The target was a VapC family toxin from a type II toxin-antitoxin system of an Ignavibacteria bacterium, possibly one domain of the full protein: MQNILLDTHALLWFDQEPERFSPRVKKALCRKSATIFVSPVSLYELQRKLEIGKLPQAARLLENIDRRMVDYDFRFLPITARHAIVAARLDWDHRDPFDRLLVAQATEENCTIVSADQRFSQAGIHVMW

The starting design was a 63-residue minibinder: GEAEMQALADRLFEPDRDVRLAAYIEVLRMLKRPGLTPNELRRLRFAAKVFELEEARAAEAAQ

Predicted structure:
Amino acid sequence: MQNILLDTHALLWFDQEPERFSPRVKKALCRKSATIFVSPVSLYELQRKLEIGKLPQAARLLENIDRRMVDYDFRFLPITARHAIVAARLDWDHRDPFDRLLVAQATEENCTIVSADQRFSQAGIHVMW
Amino acid sequence: GEAEMQALADRLFEPDRDVRLAAYIEVLRMLKRPGLTPNELRRLRFAAKVFELEEARAAEAAQ
């Protein structure tokens, strides 16, 4: 069984441009054993970018998010008090609180992160792209 | 079965379009079957969507 956590950009790619994933990631997302998670952090980030005029393509995903989660067989990965504490304490130079929360969730819930951002691999978690 | 589903998904990610098209047609046929689990639906729908978007992008590039 493999727990996969999509980062914010990977969630958008899955929804709108899944053909752009590498063959390795496409195969991983198609495996029977895969459980695919989305963090509320990514939804917050997408909504914020939409509000400031960035990423207008996120509007349709966010408007239909509950239906899309069901259709995609995705699960939300709740943010816990422990995730918040772990994120703040990470020995990682990257200061973005959204990315730190994702790393904390992936660490505590034993997820591989799907992300093009090489900085996640420096945080000591498994990353694929 | 499961081996069949995984083999189709693997072929949908091959570089040869004719191979991907043949697999896509089989995926669409499998999607008509009753009793698919949510896991099976995700995998078949994702594979089909990848092919459909590749075709849409190719059509836009040709304009």
């Amino acid at each position: 069984m493999q727990n996969i956590l999509l980062d914010t950009h990977a969630l958008l790619w899955f929804d709108q441009e899944p053909e752009r994933f590498s063959p390795r990631v496409k195969k991983a997302l198609c495996r029977k054993s895969a459980t695919i998670f989305v963090s509320p952090v990514s939804l917050y980030e997408l909504q914020r970018k939409l509000e400031i005029g960035k990423l207008p393509q996120a509007a349709r995903l966010l408007e239909n998010i509950d239906r899309r989660m069901v259709d995609y067989d995705f699960r939300f990965l709740p943010i816990t008090a422990r995730h918040a504490i772990v994120a703040a304490r990470l020995d990682w130079d990257h200061r973005d609180p959204f990315d730190r929360l994702l790393v904390a969730q992936a660490t505590e819930e034993n997820c591989t992160i799907v992300s093009a951002d090489q900085r996640f691999s420096q945080a000591g978690i498994h990353v694929m792209w | 079965g499961e081996a069949e589903m995984q083999a189709l998904a693997d072929r949908l990610f091959e570089p040869d379009r004719d191979v991907r098209l043949a697999a896509y047609i089989e995926v669409l046929r499998m999607l008509k079957r009753p009793g698919l689990t949510p896991n099976e639906l995700r995998r078949l729908r994702f594979a089909a969507k990848v092919f459909e978007l590749e075709e849409a992008r190719a059509a836009e590039a040709a304009q």

The site was a largely helical patch of the target, where nonpolar F14, P18, F21, L29 and C30 lay among charged residues. Acidic E19 stood at one end, basic K26, K27, R31 and K32 ran alongside, and I36, Y72 and D73 lay at the other end. The binder laid helix 3 across this patch, from P38 to R57, while helix 1 met the target's K26 to K32 stretch. All structures and binding outcomes here came from computational prediction, not measurement. Each variant was built on, and compared with, the best design up to that point, called the working design.

L44->F was predicted to improve binding. This position in binder helix 3 had no consistent contact with the target as either leucine or phenylalanine, so the interface did not explain the gain. The larger ring may have helped the binder's own helices fit together, but that was only an inference. F44 entered the working design.

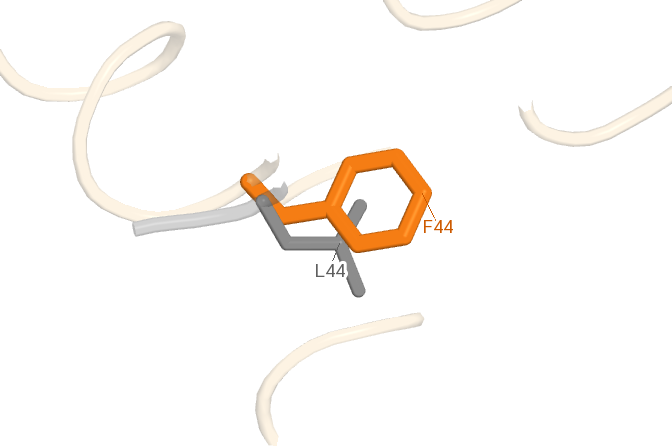
L44->F, with no target residue near enough to draw; close-ups show the old side chain in gray, the new one in orange and target residues in blue. Here and below, any dashes link polar atoms that lie close in one sampled model; only those that persist from model to model count as bonds in the text.

R42->F was predicted to bind far worse. From helix 3, the arginine had hydrogen bonded to the backbone of target L29 and A34, rested against I36, Y72 and D73, and formed a salt bridge with D73. With phenylalanine, the binder could not be placed reliably. A ring offers bulk but neither charge nor hydrogen bond donors, which probably made it a poor replacement here.

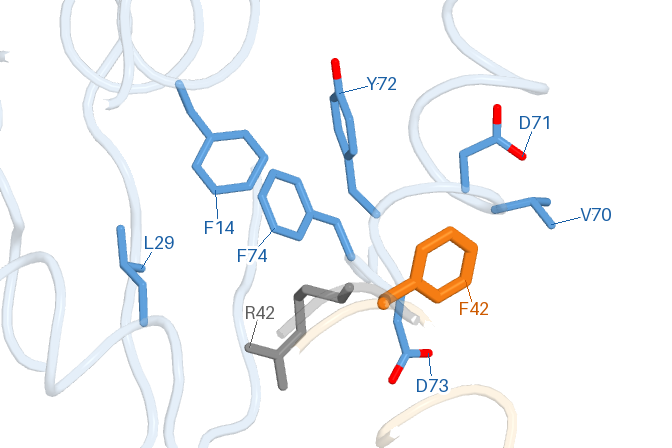
R42->F with target F14, L29, V70, D71, Y72, D73 and F74.

P38->A was predicted to be neutral. Proline, at the start of helix 3, lay against target D73, and alanine did the same. That contact apparently did not need the proline ring, but with nothing gained, P38 stayed.

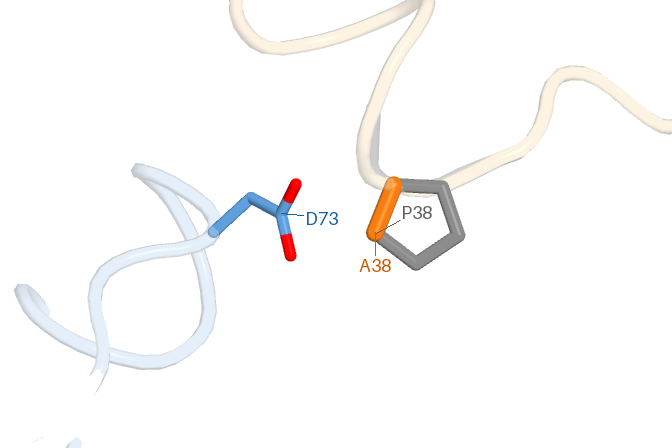
P38->A beside target D73.

Q6->T + D10->Y left predicted affinity about the same. In helix 1, Q6 had leaned on target R31, a contact the shorter threonine did not hold. D10 had only grazed target K27 and R31, whereas tyrosine lay against K27 and C30 and hydrogen bonded to the K27 backbone. The loss and gain may have cancelled, or both may have mattered little. Neither substitution was kept.

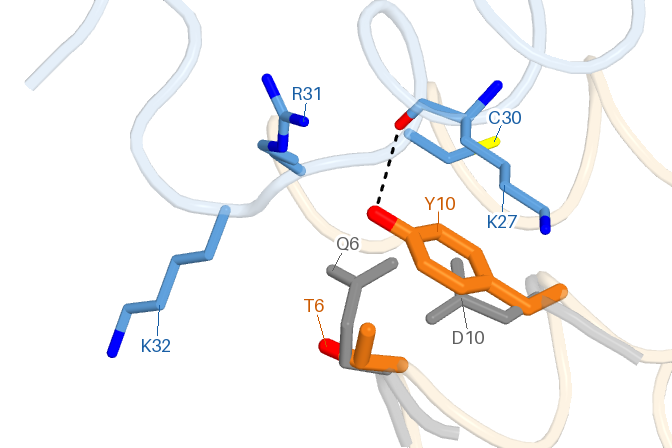
Q6->T + D10->Y with target K27, C30, R31 and K32.

F46->I + R57->K was expected to be a much weaker binder. F46, midway along helix 3, had sat among target F14, P18, F21, K26, L29 and C30, while R57, farther along, had formed salt bridges with target E17 and E19. The variant had no dependable binding mode. Lysine preserved the charge and isoleucine gave up a broad aromatic surface, making position 46 the likelier cause, though the pair did not separate the two effects.

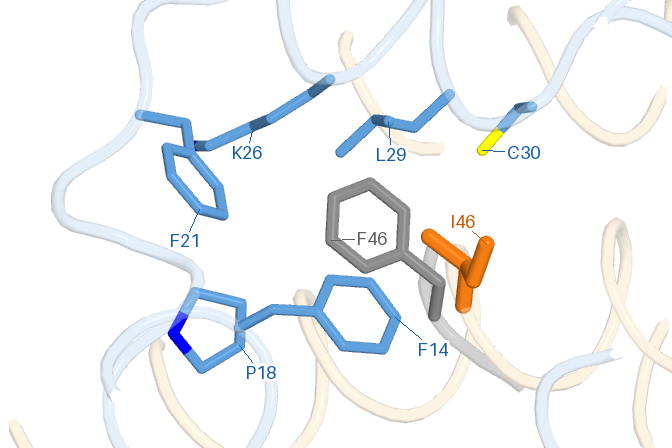
F46->I with target F14, P18, F21, K26, L29 and C30.

With E2->A, predicted affinity was lower. Both side chains, near the start of helix 1, touched target K32, so no lost contact accounted for the result. Glutamate may have contributed through its reach or a general attraction to this basic stretch of the target, although it had shown no salt bridge.

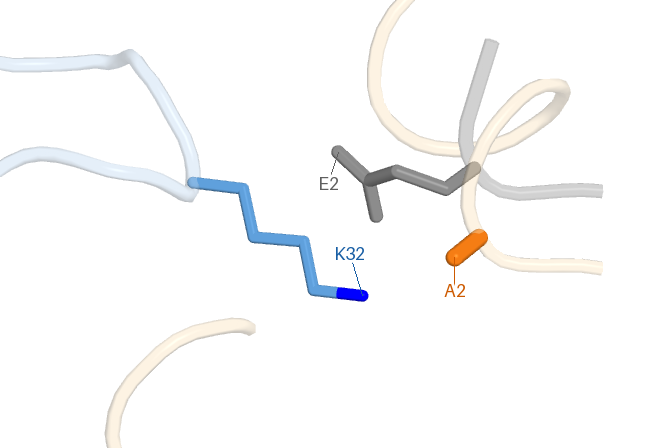
E2->A beside target K32.

E2->N was predicted to impair binding severely. Where glutamate had rested against target K32, asparagine left the whole complex uncertain. Like alanine, it is shorter and uncharged, and it also favors helices less, which might have added to the cost. The size of the drop was still hard to explain from such a modest contact, and E2 remained.

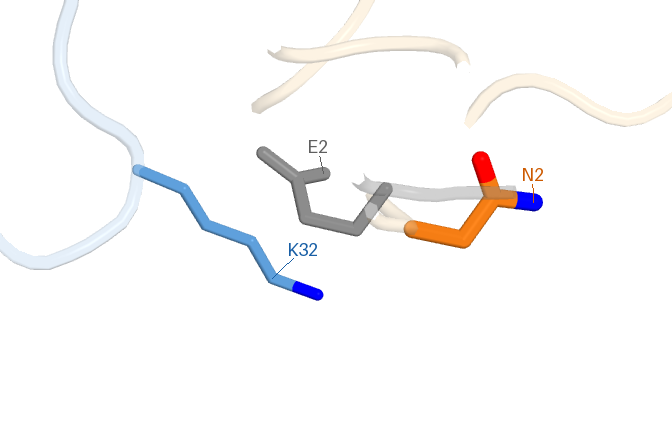
E2->N beside target K32.

A9->L + L21->K was predicted to be beneficial. In the working design, A9 of helix 1 no longer held its initial contact with target C30, and the longer leucine just reached that residue. Binder position 21, in helix 2, stayed off the interface before and after. A little more nonpolar contact or a more polar binder surface could have helped, but neither substitution was tested alone. Both were carried forward.

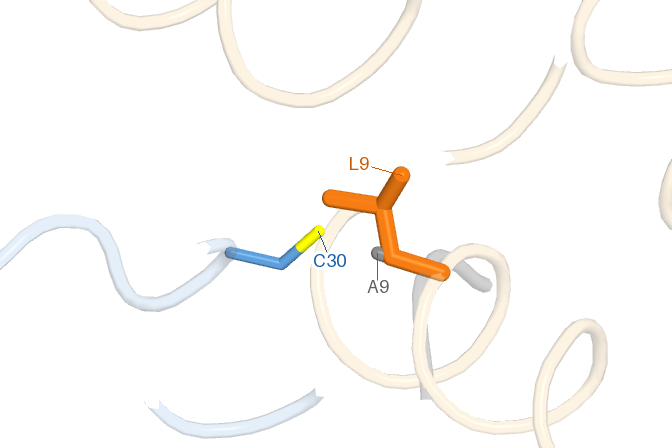
A9->L beside target C30.

R43->Y was predicted to be strongly deleterious. This helix 3 arginine had stretched along target C30, R31 and K32 and hydrogen bonded to the C30 backbone. No trustworthy complex emerged with tyrosine. A long, flexible side chain with donors at its tip seemed suited to reaching that backbone, in a way that a rigid ring could not reproduce.

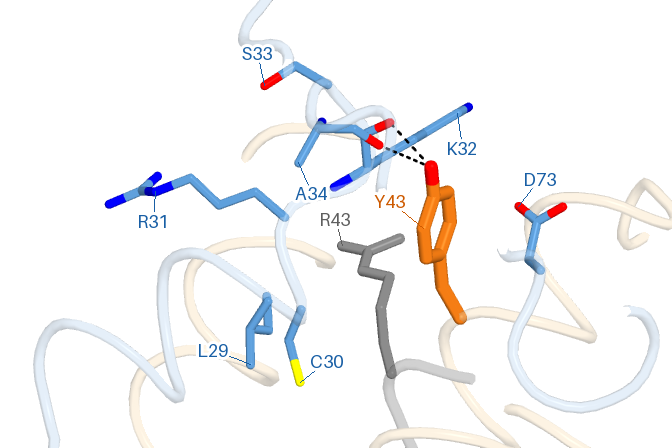
R43->Y with target L29, C30, R31, K32, S33, A34 and D73.

K49->E was predicted to bind worse. The lysine, in helix 3, had touched target P18 and hydrogen bonded to the backbone of target D15. Glutamate kept the P18 contact but lost the bond, as a carboxylate cannot donate to a backbone carbonyl. Negative charge near the target's D15 and E19 may also have been unfavorable.

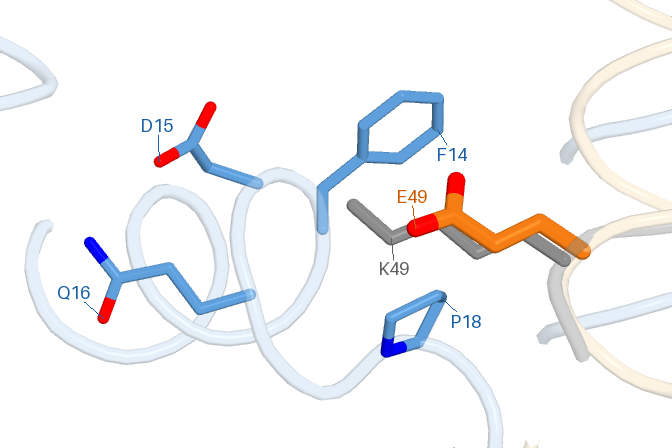
K49->E with target F14, D15, Q16 and P18.

D16->S made no appreciable difference to predicted binding. The position lay in the binder loop after helix 1, and neither side chain engaged the target consistently. The loop seemed to tolerate either small polar residue, and the working design kept its aspartate.

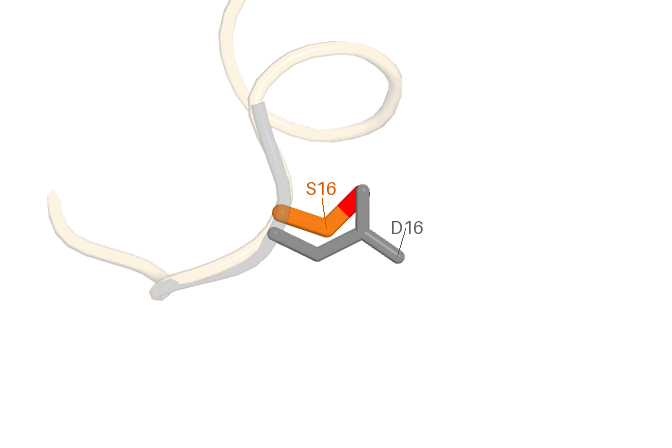
D16->S, with no target residue near enough to draw.

For R42->H + K49->F, predicted affinity was much lower. The pair removed two helix 3 side chains that bonded to the target backbone, R42 at L29 and K49 at D15, along with the arginine's salt bridge to target D73. The binder's position became unreliable. Histidine is shorter than arginine and mostly uncharged, and phenylalanine has no donor, so either could have contributed.

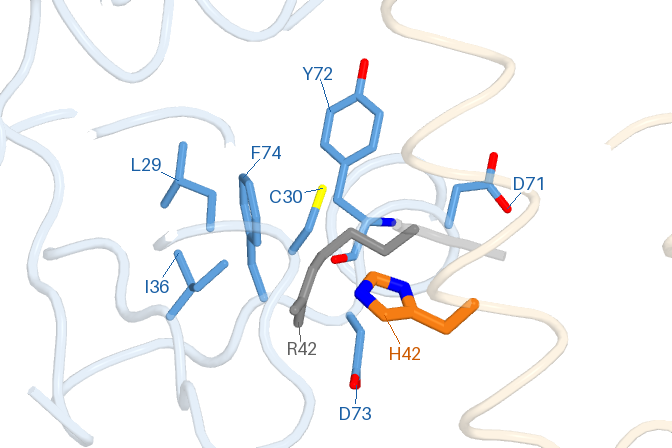
R42->H with target L29, C30, I36, D71, Y72, D73 and F74.

F13->Y was expected to be a weaker binder. Both rings, at the end of helix 1, lay against target K26, K27 and C30, so the contacts gave no clear reason. Possibly the added hydroxyl, which found no hydrogen bond to the target, was unwelcome against the cysteine and the hydrocarbon stems of the lysines.

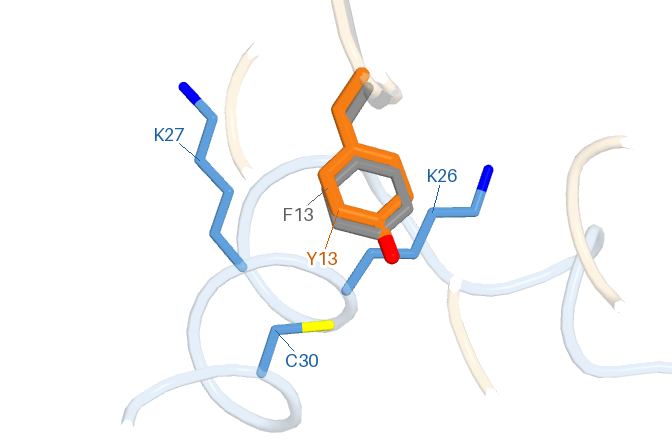
F13->Y with target K26, K27 and C30.

Q6->T + R42->K was predicted to bind much worse. Q6 had only brushed target C30, R31 and K32, whereas R42 had held the target's L29 backbone and D73 while lying against I36 and Y72. The variant could not be positioned with any certainty. Because T6 had been tolerated alongside Y10, suspicion fell on the lysine, though it was not isolated. Positive charge alone may not replace arginine's flat guanidinium group, which can bond in several directions at once.

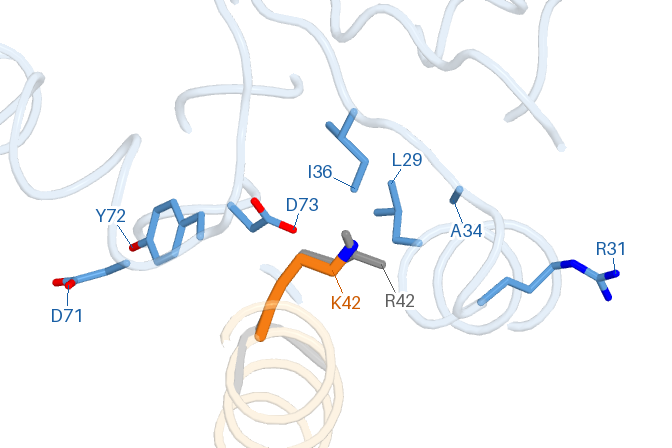
R42->K with target L29, R31, A34, I36, D71, Y72 and D73.

L12->S was predicted to bind better. Neither residue at this helix 1 position held a contact with the target, but its neighbors changed: binder L9 settled more fully against target C30, and binder E14, in the following loop, gained a salt bridge with target K27. The smaller side chain may have let this part of the binder sit closer to the target. S12 joined the working design.

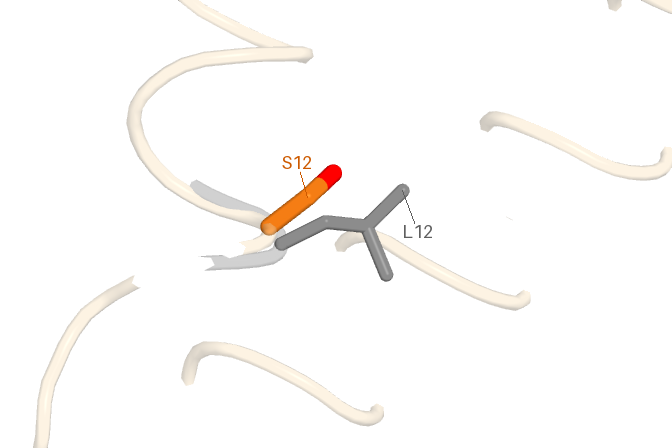
L12->S, with no target residue near enough to draw.

L9->F + F46->R was predicted to impair binding greatly. The binder shifted on the target. F9 reached target K27 as well as C30, but R46 kept only C30 from the phenylalanine's old surroundings, turning instead to the backbone of target R31 and A34 and a salt bridge with D73. Elsewhere, binder D10 paired with target K27, and binder V50 and L53 met target F14 and Y72, respectively. Binder E2 lost its contact with target K32, N39 its bond to the K32 backbone, and E14 its salt bridge with K27. The new contacts evidently did not compensate. A charge poorly suited to the nonpolar hollow was a plausible cause, although F9 could have shared the blame.

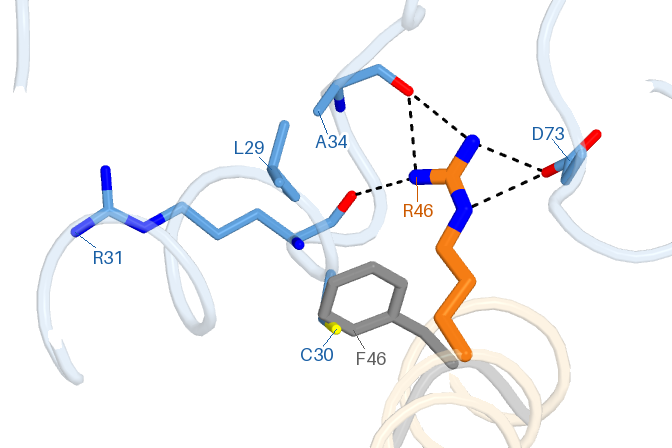
F46->R with target L29, C30, R31, A34 and D73, the old binder laid onto the new pose.

E2->Y + R43->E was predicted to be highly deleterious. It replaced the helix 1 glutamate beside target K32 and the helix 3 arginine bonded to the target's C30 backbone, and no credible complex resulted. An acid at 43 might look well matched to target R31 and K32, but it could not donate the arginine's hydrogen bond. Both positions had already been sensitive on their own, so the loss could not be assigned to one.

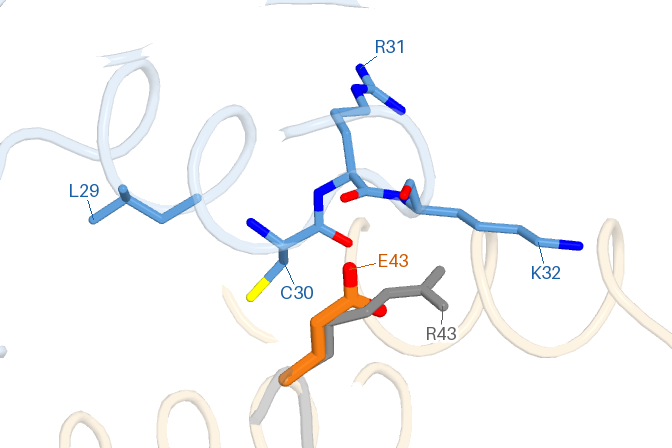
R43->E with target L29, C30, R31 and K32, the variant laid onto the earlier design's pose.

F46->Q was expected to be a far weaker binder. Without the ring that had nestled among target F14, P18, F21, K26, L29 and C30, the binder had no well-defined placement. This substitution isolated position 46, and suggested that a smaller, polar side chain could not fill the largely nonpolar hollow. That reading also fit the earlier variants carrying isoleucine or arginine there.

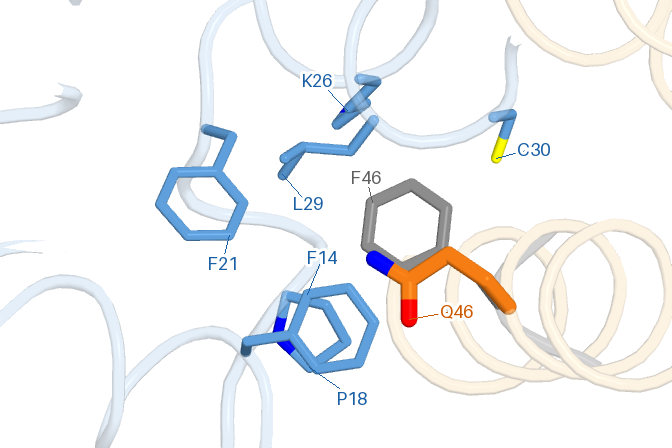
F46->Q with target F14, P18, F21, K26, L29 and C30.

The best design overall carried A9->L + L12->S + L21->K + L44->F. It was predicted to bind far better than the starting design, with a confidently modelled interface: GEAEMQALLDRSFEPDRDVRKAAYIEVLRMLKRPGLTPNELRRFRFAAKVFELEEARAAEAAQ

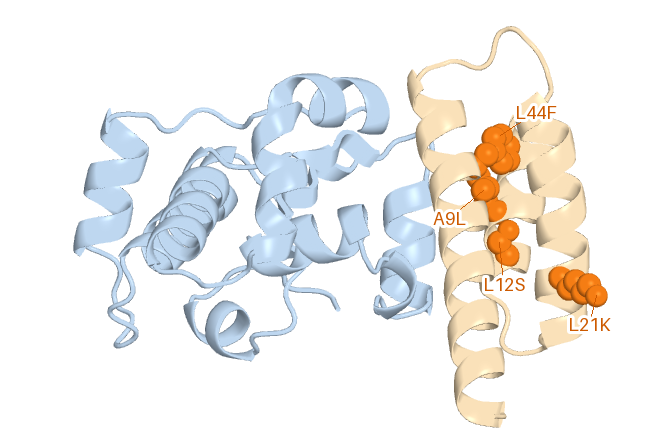
The final complex, with the target in pale blue, the binder in pale orange and side chains that differ from the start as orange spheres.

For this target, the predictions favored an interface carried by binder helix 3. Position 46 called for a large nonpolar ring, phenylalanine, in the hollow around target F14, P18, F21 and L29. Position 42 favored arginine, linking the target backbone to D73, and position 43 another arginine, bonded to the C30 backbone. A donor such as lysine was preferred at 49, facing the target's D15 backbone. Binder N39, V50, L53, E54 and R57 extended the interface, the last two forming salt bridges with target K26 and E19 in the final design, but none was tested alone.

On helix 1, the predictions favored glutamate at 2 and phenylalanine over tyrosine at 13, with leucine at 9 adopted as part of a pair. They disfavored smaller or polar residues at 46, rings in place of either arginine at 42 and 43, and an acid at 49, and gave no support to lysine as a stand-in at 42. Binder positions 16 and 38, and 6 and 10 together, tolerated the changes tried. The predicted gains came from keeping the central contacts intact and changing positions at the edge of the interface or away from it.